# Fitting a minibinder to an ArsR family regulator

How does a small helical protein hold on to a surface that mixes greasy patches with charges of both signs? It must cover the nonpolar side chains while offering partners to any polar groups it takes out of water. That is the problem posed by this site on an ArsR family transcriptional regulator from Ferrovibrio.

Target sequence: MSSFDQTIAEHRRLAILRVLTKAPGHSANCSLLTDATNHLGVAGTRDQVRGDMRWLSDQGLVTLEELRHLLVARITQAGVDVAGGLSRRDGVKKPSPADSL

Starting binder, 88 residues: PSKLSKIIYRFDKEFAKLLKKLRKSKDPETAADFLAIMTKSFYEDIAEVAEAKGGGGSDDDDDDDEELEEIFDFYIKWAESFVKAMLQ

The predicted pose of the binder on its target:
Amino acid sequence: MSSFDQTIAEHRRLAILRVLTKAPGHSANCSLLTDATNHLGVAGTRDQVRGDMRWLSDQGLVTLEELRHLLVARITQAGVDVAGGLSRRDGVKKPSPADSL
Amino acid sequence: PSKLSKIIYRFDKEFAKLLKKLRKSKDPETAADFLAIMTKSFYEDIAEVAEAKGGGGSDDDDDDDEELEEIFDFYIKWAESFVKAMLQ
């Protein structure tokens, strides 16, 4: 993976966490996250978003539930703290005032 | 009517009810646009189930019905919660 691709993935991971903090029940499935983040201007395929969801789960920033055709992420408190800039996680873009969406 | 068409009909009925409730929100056009994005995600997910059935080679319809109902339940509950939040 190139450093440019890592930078894009870091941005997409932040966007996923931000969408989840605003989502009802702090949860959404992969298709919702893909369509919502693309609507907000952060491009990604469903496969890329699925990979980010699993990566975020490995970091403890979301929990995952898989129901046959649904991969559902729920943000954890650690994920909320990272999305809000209260803590840092390598692999997630640092939020800044210019990153408001 | 097919199982897929029954699910779509039920979803469209529930979606219409939710749109009617959104008329009370502070910004009903923006809320409706976001809810339309949700319906795109719903149709994509149920279309994938329908395609897998066509290629699966199984005559057991119970698994497909259950999967479609799970997708329906997830999206309707999600949309209801979204609408409730937008009305606050």

The binder's second and third helices face the target. Each candidate is compared with the reference, the best design up to that point. Every structure and binding effect here is computed rather than measured.

## Glu48→Tyr

Binder Glu48 forms a salt bridge with target Arg46. Can an aromatic ring take its place? The candidate scores far below the reference and has no reliable docked pose. The ring may be hard to accommodate, but there are no trustworthy contacts to confirm this.

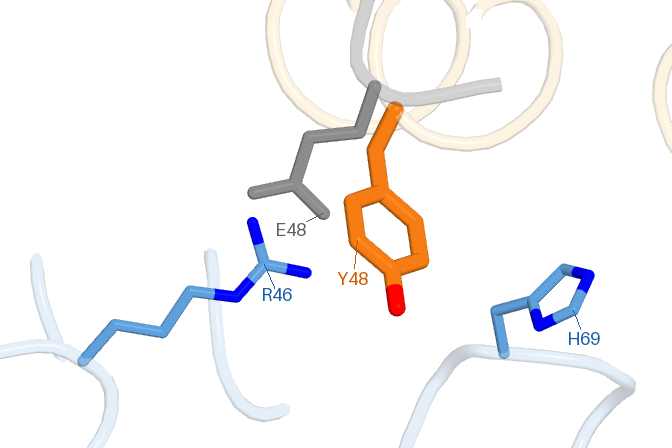
Glu48→Tyr beside target Arg46 and His69, with the old side chain gray, the new one orange and target residues blue. Here and below, any dashes link polar atoms that lie close in one sampled model; some don't hold up in repeat predictions, and the text doesn't count them.

## Phe74→Tyr

Binder Phe74 rests against target Ala28, Asn29, Leu32, Leu70 and Val72. What does adding a hydroxyl do? This candidate is predicted to bind more tightly and becomes the reference. Tyr74 keeps the packing on Asn29, Leu70 and Val72 and hydrogen-bonds to the Asn29 backbone. Tyrosine probably suits a nonpolar patch with a backbone partner at its edge.

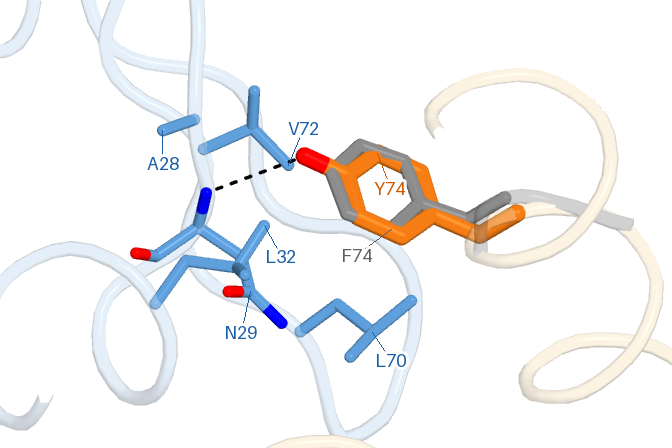
Phe74→Tyr with target Ala28, Asn29, Leu32, Leu70 and Val72.

## Glu67→Ser + Glu70→Tyr + Tyr74→Ser

Binder Glu67 touches target Arg68 and hydrogen-bonds to His69, Glu70 pairs with Arg68, and Tyr74 holds its patch by Asn29. Can the ring move from position 74 to 70, with serines on either side? Predicted binding is much weaker. Tyr70 lies against target Leu67, Arg68 and Leu70, but the serines hardly reach the target. The new packing apparently cannot repay the combined losses.

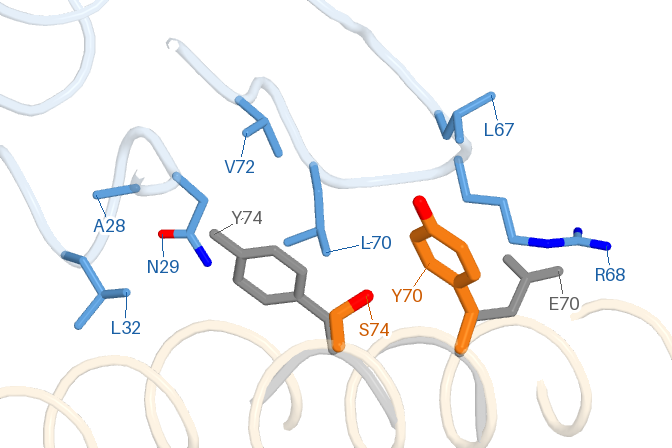
Tyr74→Ser and Glu70→Tyr near target Asn29, Leu67, Arg68 and Leu70.

## Ser41→Trp + Tyr75→Met + Trp78→Tyr

These three binder residues all touch target Leu32. Ser41 also hydrogen-bonds to target Ser31 and Asp35, Tyr75 to Asn29, and Trp78 to the Ser27 backbone. Can this cluster be rebuilt? The result falls far below the reference, with no dependable pose. Crowding at position 41 is plausible, though the three effects cannot be separated.

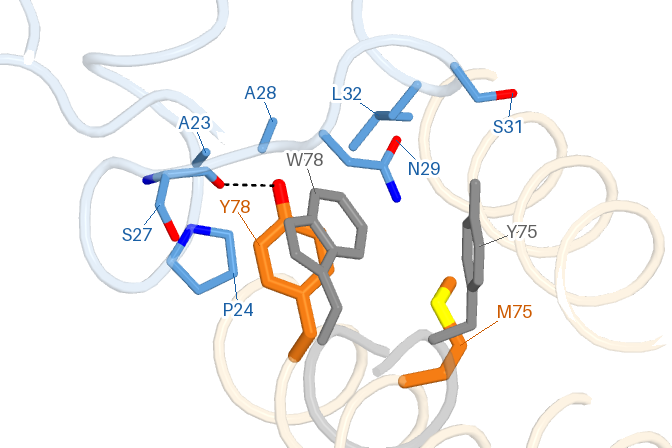
Trp78→Tyr and Tyr75→Met near target Pro24, Ser27, Asn29 and Leu32.

## Glu48→Ala + Glu66→Gly + Ile71→Trp

Binder Glu48 and Glu66 pair with target Arg46 and Arg68, respectively, while Ile71 has no steady contact. What comes of trading two charges for a large ring? Binding is predicted to be far weaker, and the placement is uncertain. Glycine could loosen the helix or tryptophan could crowd the interface, but neither is tested alone.

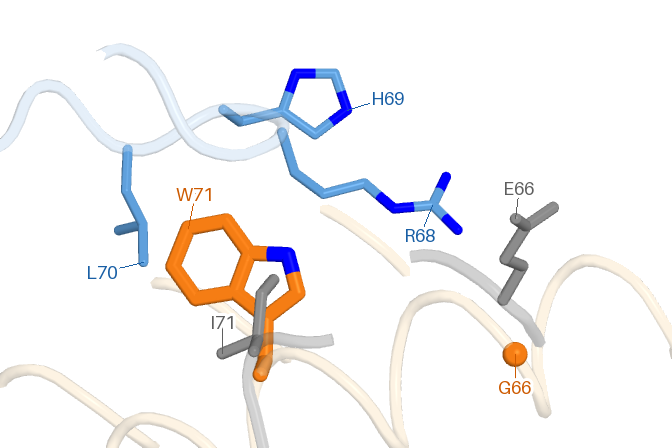
Ile71→Trp and Glu66→Gly near target Arg68, His69 and Leu70.

## Ser41→Ala

Binder Ser41 nestles against target Ser31 and Leu32, hydrogen-bonding to Ser31 and Asp35. How much does its hydroxyl matter? The candidate scores level with the reference, which stays. Ala41 retains the packing and has a backbone hydrogen bond with Asp35, suggesting that a compact fit matters more than the hydroxyl.

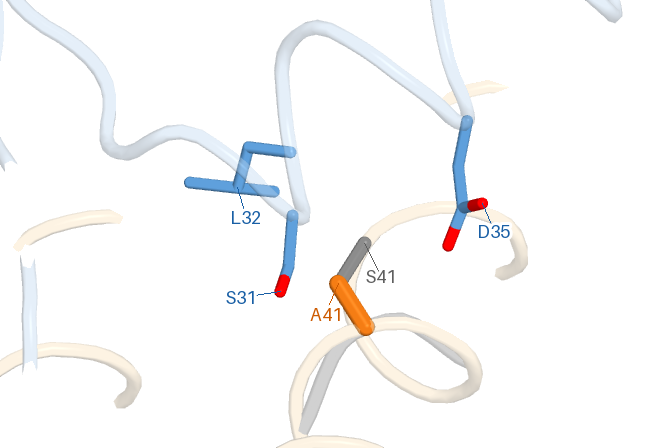
Ser41→Ala with target Ser31, Leu32 and Asp35.

## Glu44→Met

Binder Glu44 sits near target Asp35, acid against acid. What happens when one charge goes? Predicted binding is essentially unchanged, so the replacement is not kept. Met44 leans on target Arg46. The repulsion may have been mild, perhaps because water screens it.

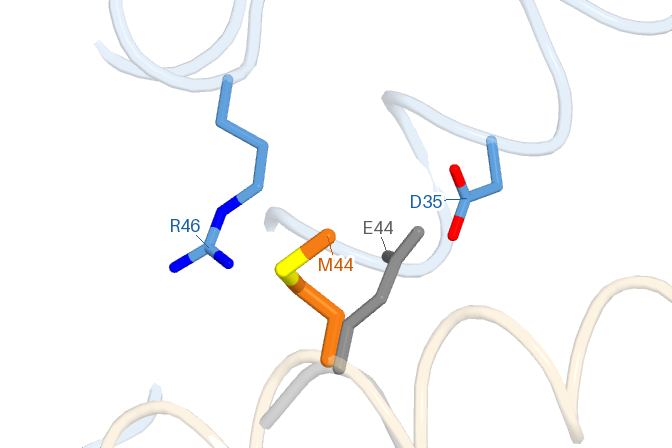
Glu44→Met with target Asp35 and Arg46.

## Lys40→Arg

Binder Lys40 lies against target Asp35 and forms a salt bridge with it. Does the kind of positive group matter? The two designs score alike, and lysine stays. Arg40 makes the same contacts, so either base seems adequate.

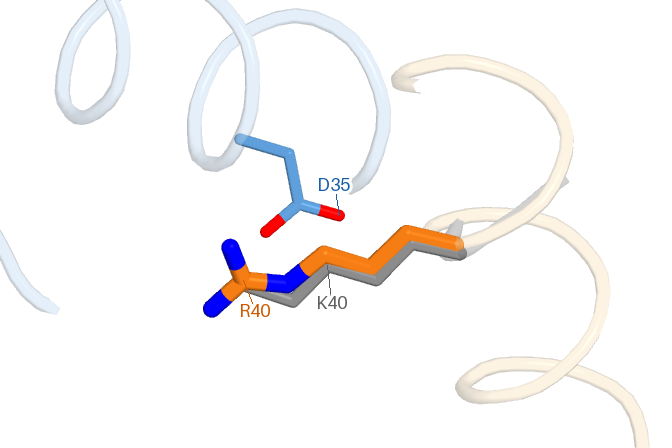
Lys40→Arg with target Asp35.

## Val49→Ile + Glu67→Leu + Trp78→Met

Binder Val49 touches target His69, and Glu67 hydrogen-bonds to it. Trp78 covers target Pro24 and Leu32 and bonds to the Ser27 backbone. Will three nonpolar replacements serve? This candidate is predicted to bind far more weakly. All three still meet their packing partners, but both hydrogen bonds vanish, and binder Tyr75 leaves target Leu32. Greasy contact alone may be insufficient here, although no single replacement can be blamed.

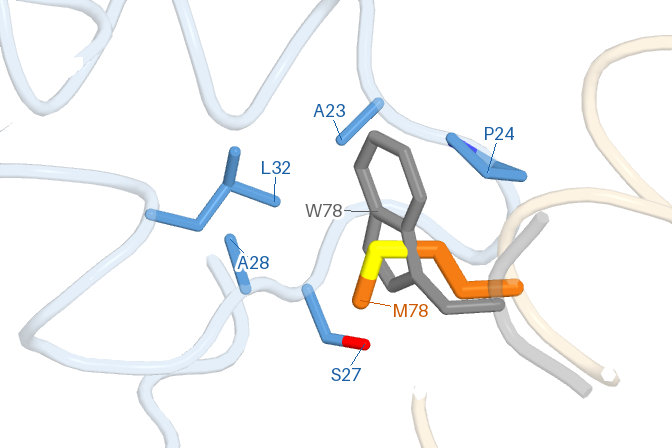
Trp78→Met with target Pro24, Ser27, Ala28 and Leu32.

## Met38→Phe + Asp45→Asn + Trp78→Phe

Binder Met38 and Trp78 both touch target Leu32, while Asp45 hydrogen-bonds to target Asn29 and Ser31 and pairs with Arg46. How do two phenylalanines and a neutral amide fare? They score far below the reference and yield no credible pose. Losing the charge at 45, losing the donor at 78 and stiffening the side chain at 38 are all possible causes.

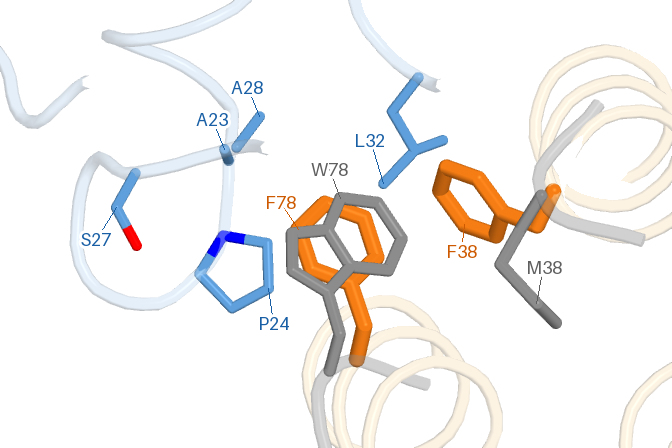
Trp78→Phe and Met38→Phe near target Pro24, Ser27 and Leu32.

## Lys40→Arg + Glu66→Asp + Glu67→Tyr

Binder Lys40 pairs with target Asp35, Glu66 pairs with Arg68, and Glu67 hydrogen-bonds to His69. What follows from two charge-preserving swaps and a new ring? Predicted binding drops sharply. Both salt bridges disappear, Tyr67 meets Arg68 and His69 without the hydrogen bond, and binder Val49 loses touch with His69. Since Arg40 alone is tolerated, suspicion falls on the changes facing this target loop.

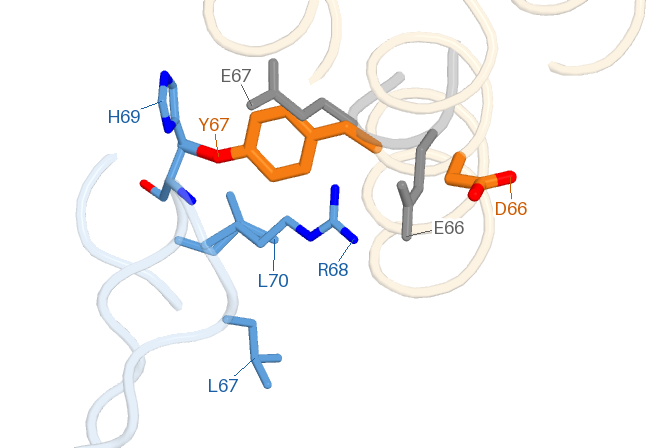
Glu67→Tyr and Glu66→Asp near target Leu67, Arg68, His69 and Leu70.

## Glu48→Gly

Binder Glu48 still pairs with target Arg46. What if its side chain goes altogether? The candidate scores about the same as the reference and is set aside. Gly48 makes no lasting contact, while binder Glu67 gains a salt bridge to target Arg68. The bridge at 48 looks dispensable, which points to bulk as the likelier trouble with tyrosine.

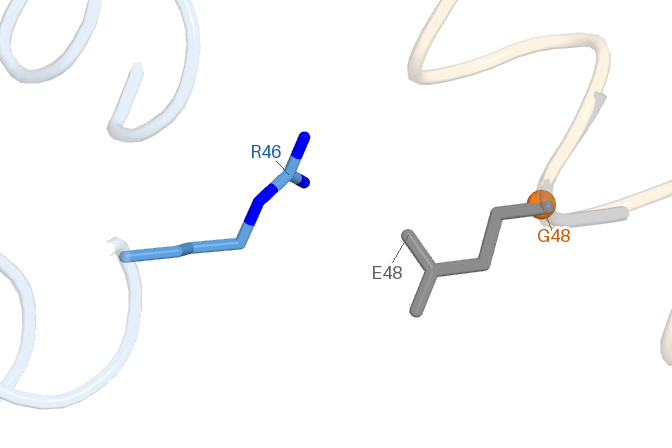
Glu48→Gly with target Arg46.

## Met38→Gln

Binder Met38 rests on target Leu32. Can a polar chain of similar length do the job? The candidate is predicted to bind more weakly. Gln38 only grazes Leu32, and binder Glu67 loses its hydrogen bond to target His69. An amide is probably a poor partner for leucine's hydrocarbon surface.

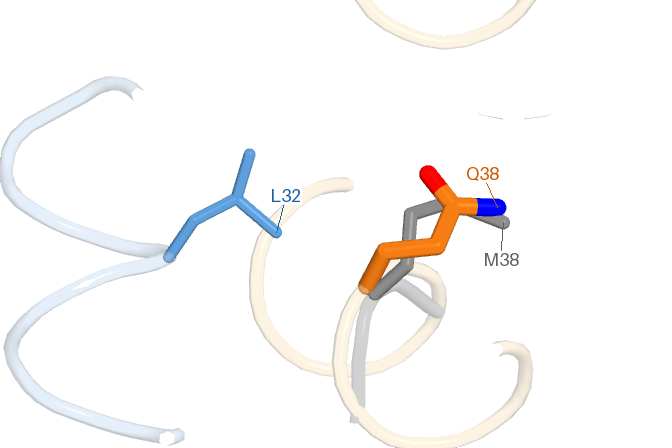
Met38→Gln with target Leu32.

## Tyr74→Thr

Binder Tyr74 covers target Leu70 and Val72 and bonds to the Asn29 backbone. Is a hydroxyl on a shorter side chain enough? Threonine scores far below the reference, with no convincing pose. It presumably can neither fill the ring's space nor reach the same backbone partner.

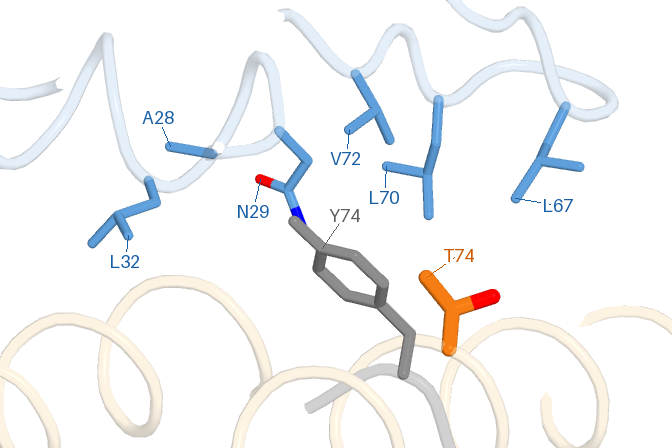
Tyr74→Thr with target Asn29, Leu32, Leu70 and Val72.

## Asp33→Thr + Glu66→Lys + Ala85→Gln

Binder Asp33 and Ala85 make no steady target contact, and Glu66 pairs with target Arg68. What does changing both outlying positions while reversing that charge bring? The candidate scores above the reference and replaces it. Thr33 meets target His39, Gln85 hydrogen-bonds to the backbone of target Lys22, and Lys66 has no steady partner. Extending the interface may outweigh the lost bridge, but the credit belongs to the set.

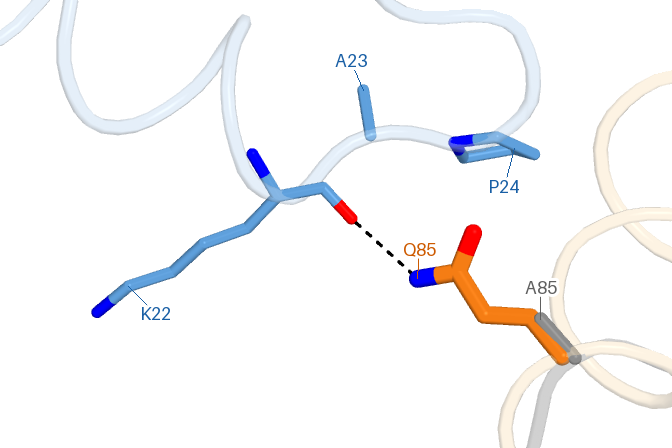
Ala85→Gln with target Lys22, Ala23 and Pro24.

## Trp78→Tyr

Binder Trp78 spans target Pro24 and Leu32 and bonds to the Ser27 backbone. Can a smaller ring stand in? Predicted binding is about equal, and tryptophan stays. Tyr78 preserves those contacts and also lies against target Ser27 and Ala28, though binder Asp45 loses its bond to target Asn29. Either aromatic donor seems to suit this position.

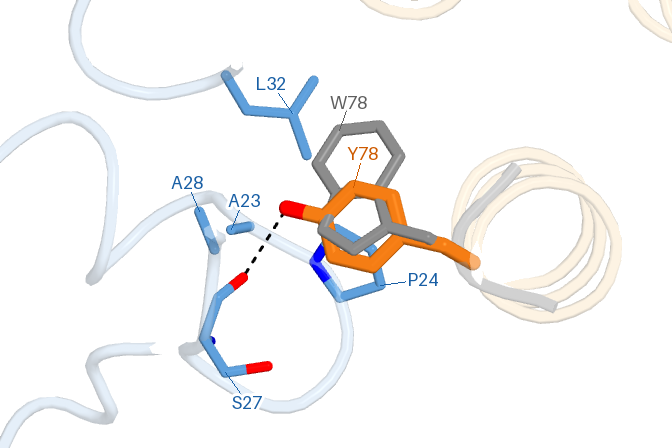
Trp78→Tyr with target Pro24, Ser27, Ala28 and Leu32.

## The resulting design

The best design carries Asp33→Thr + Glu66→Lys + Phe74→Tyr + Ala85→Gln. It scores above the starting binder, and its interface is modelled with confidence.

Final sequence: PSKLSKIIYRFDKEFAKLLKKLRKSKDPETAATFLAIMTKSFYEDIAEVAEAKGGGGSDDDDDDDKELEEIFDYYIKWAESFVKQMLQ

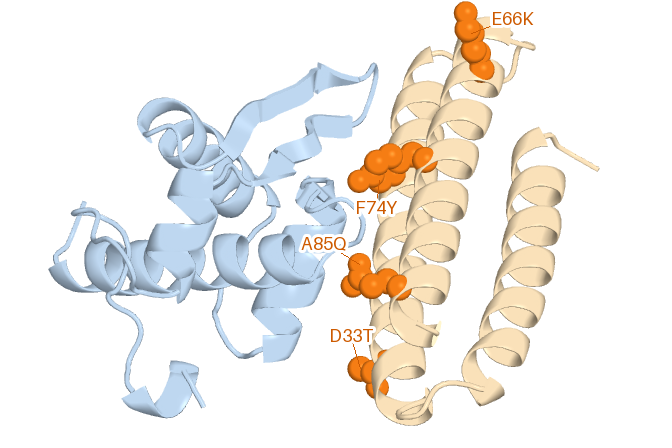
The final complex, with the target pale blue, the binder pale orange and side chains that differ from the start as orange spheres.

## What this target wants

The predictions favor aromatic side chains that both pack and hydrogen-bond: tyrosine at binder position 74, over target Leu70 and Val72, and tryptophan or tyrosine at 78, between target Pro24 and Leu32. Around Leu32 they favor nonpolar Met38 and a small residue at 41. Binder Tyr75 and Asp45, which bond to target Asn29, and Glu67, which bonds to His69, look worth keeping, though each was replaced only in combination. Thr33 and Gln85 extend the contact area, with their benefit predicted only together with Lys66.

Individual charges seem more negotiable: binder position 40 accepts either base, 44 accepts methionine, and 48 can give up its salt bridge. The predictions discourage tyrosine at 48, a polar amide at 38, a short side chain at 74, and stripping several hydrogen bonds at once in exchange for packing alone.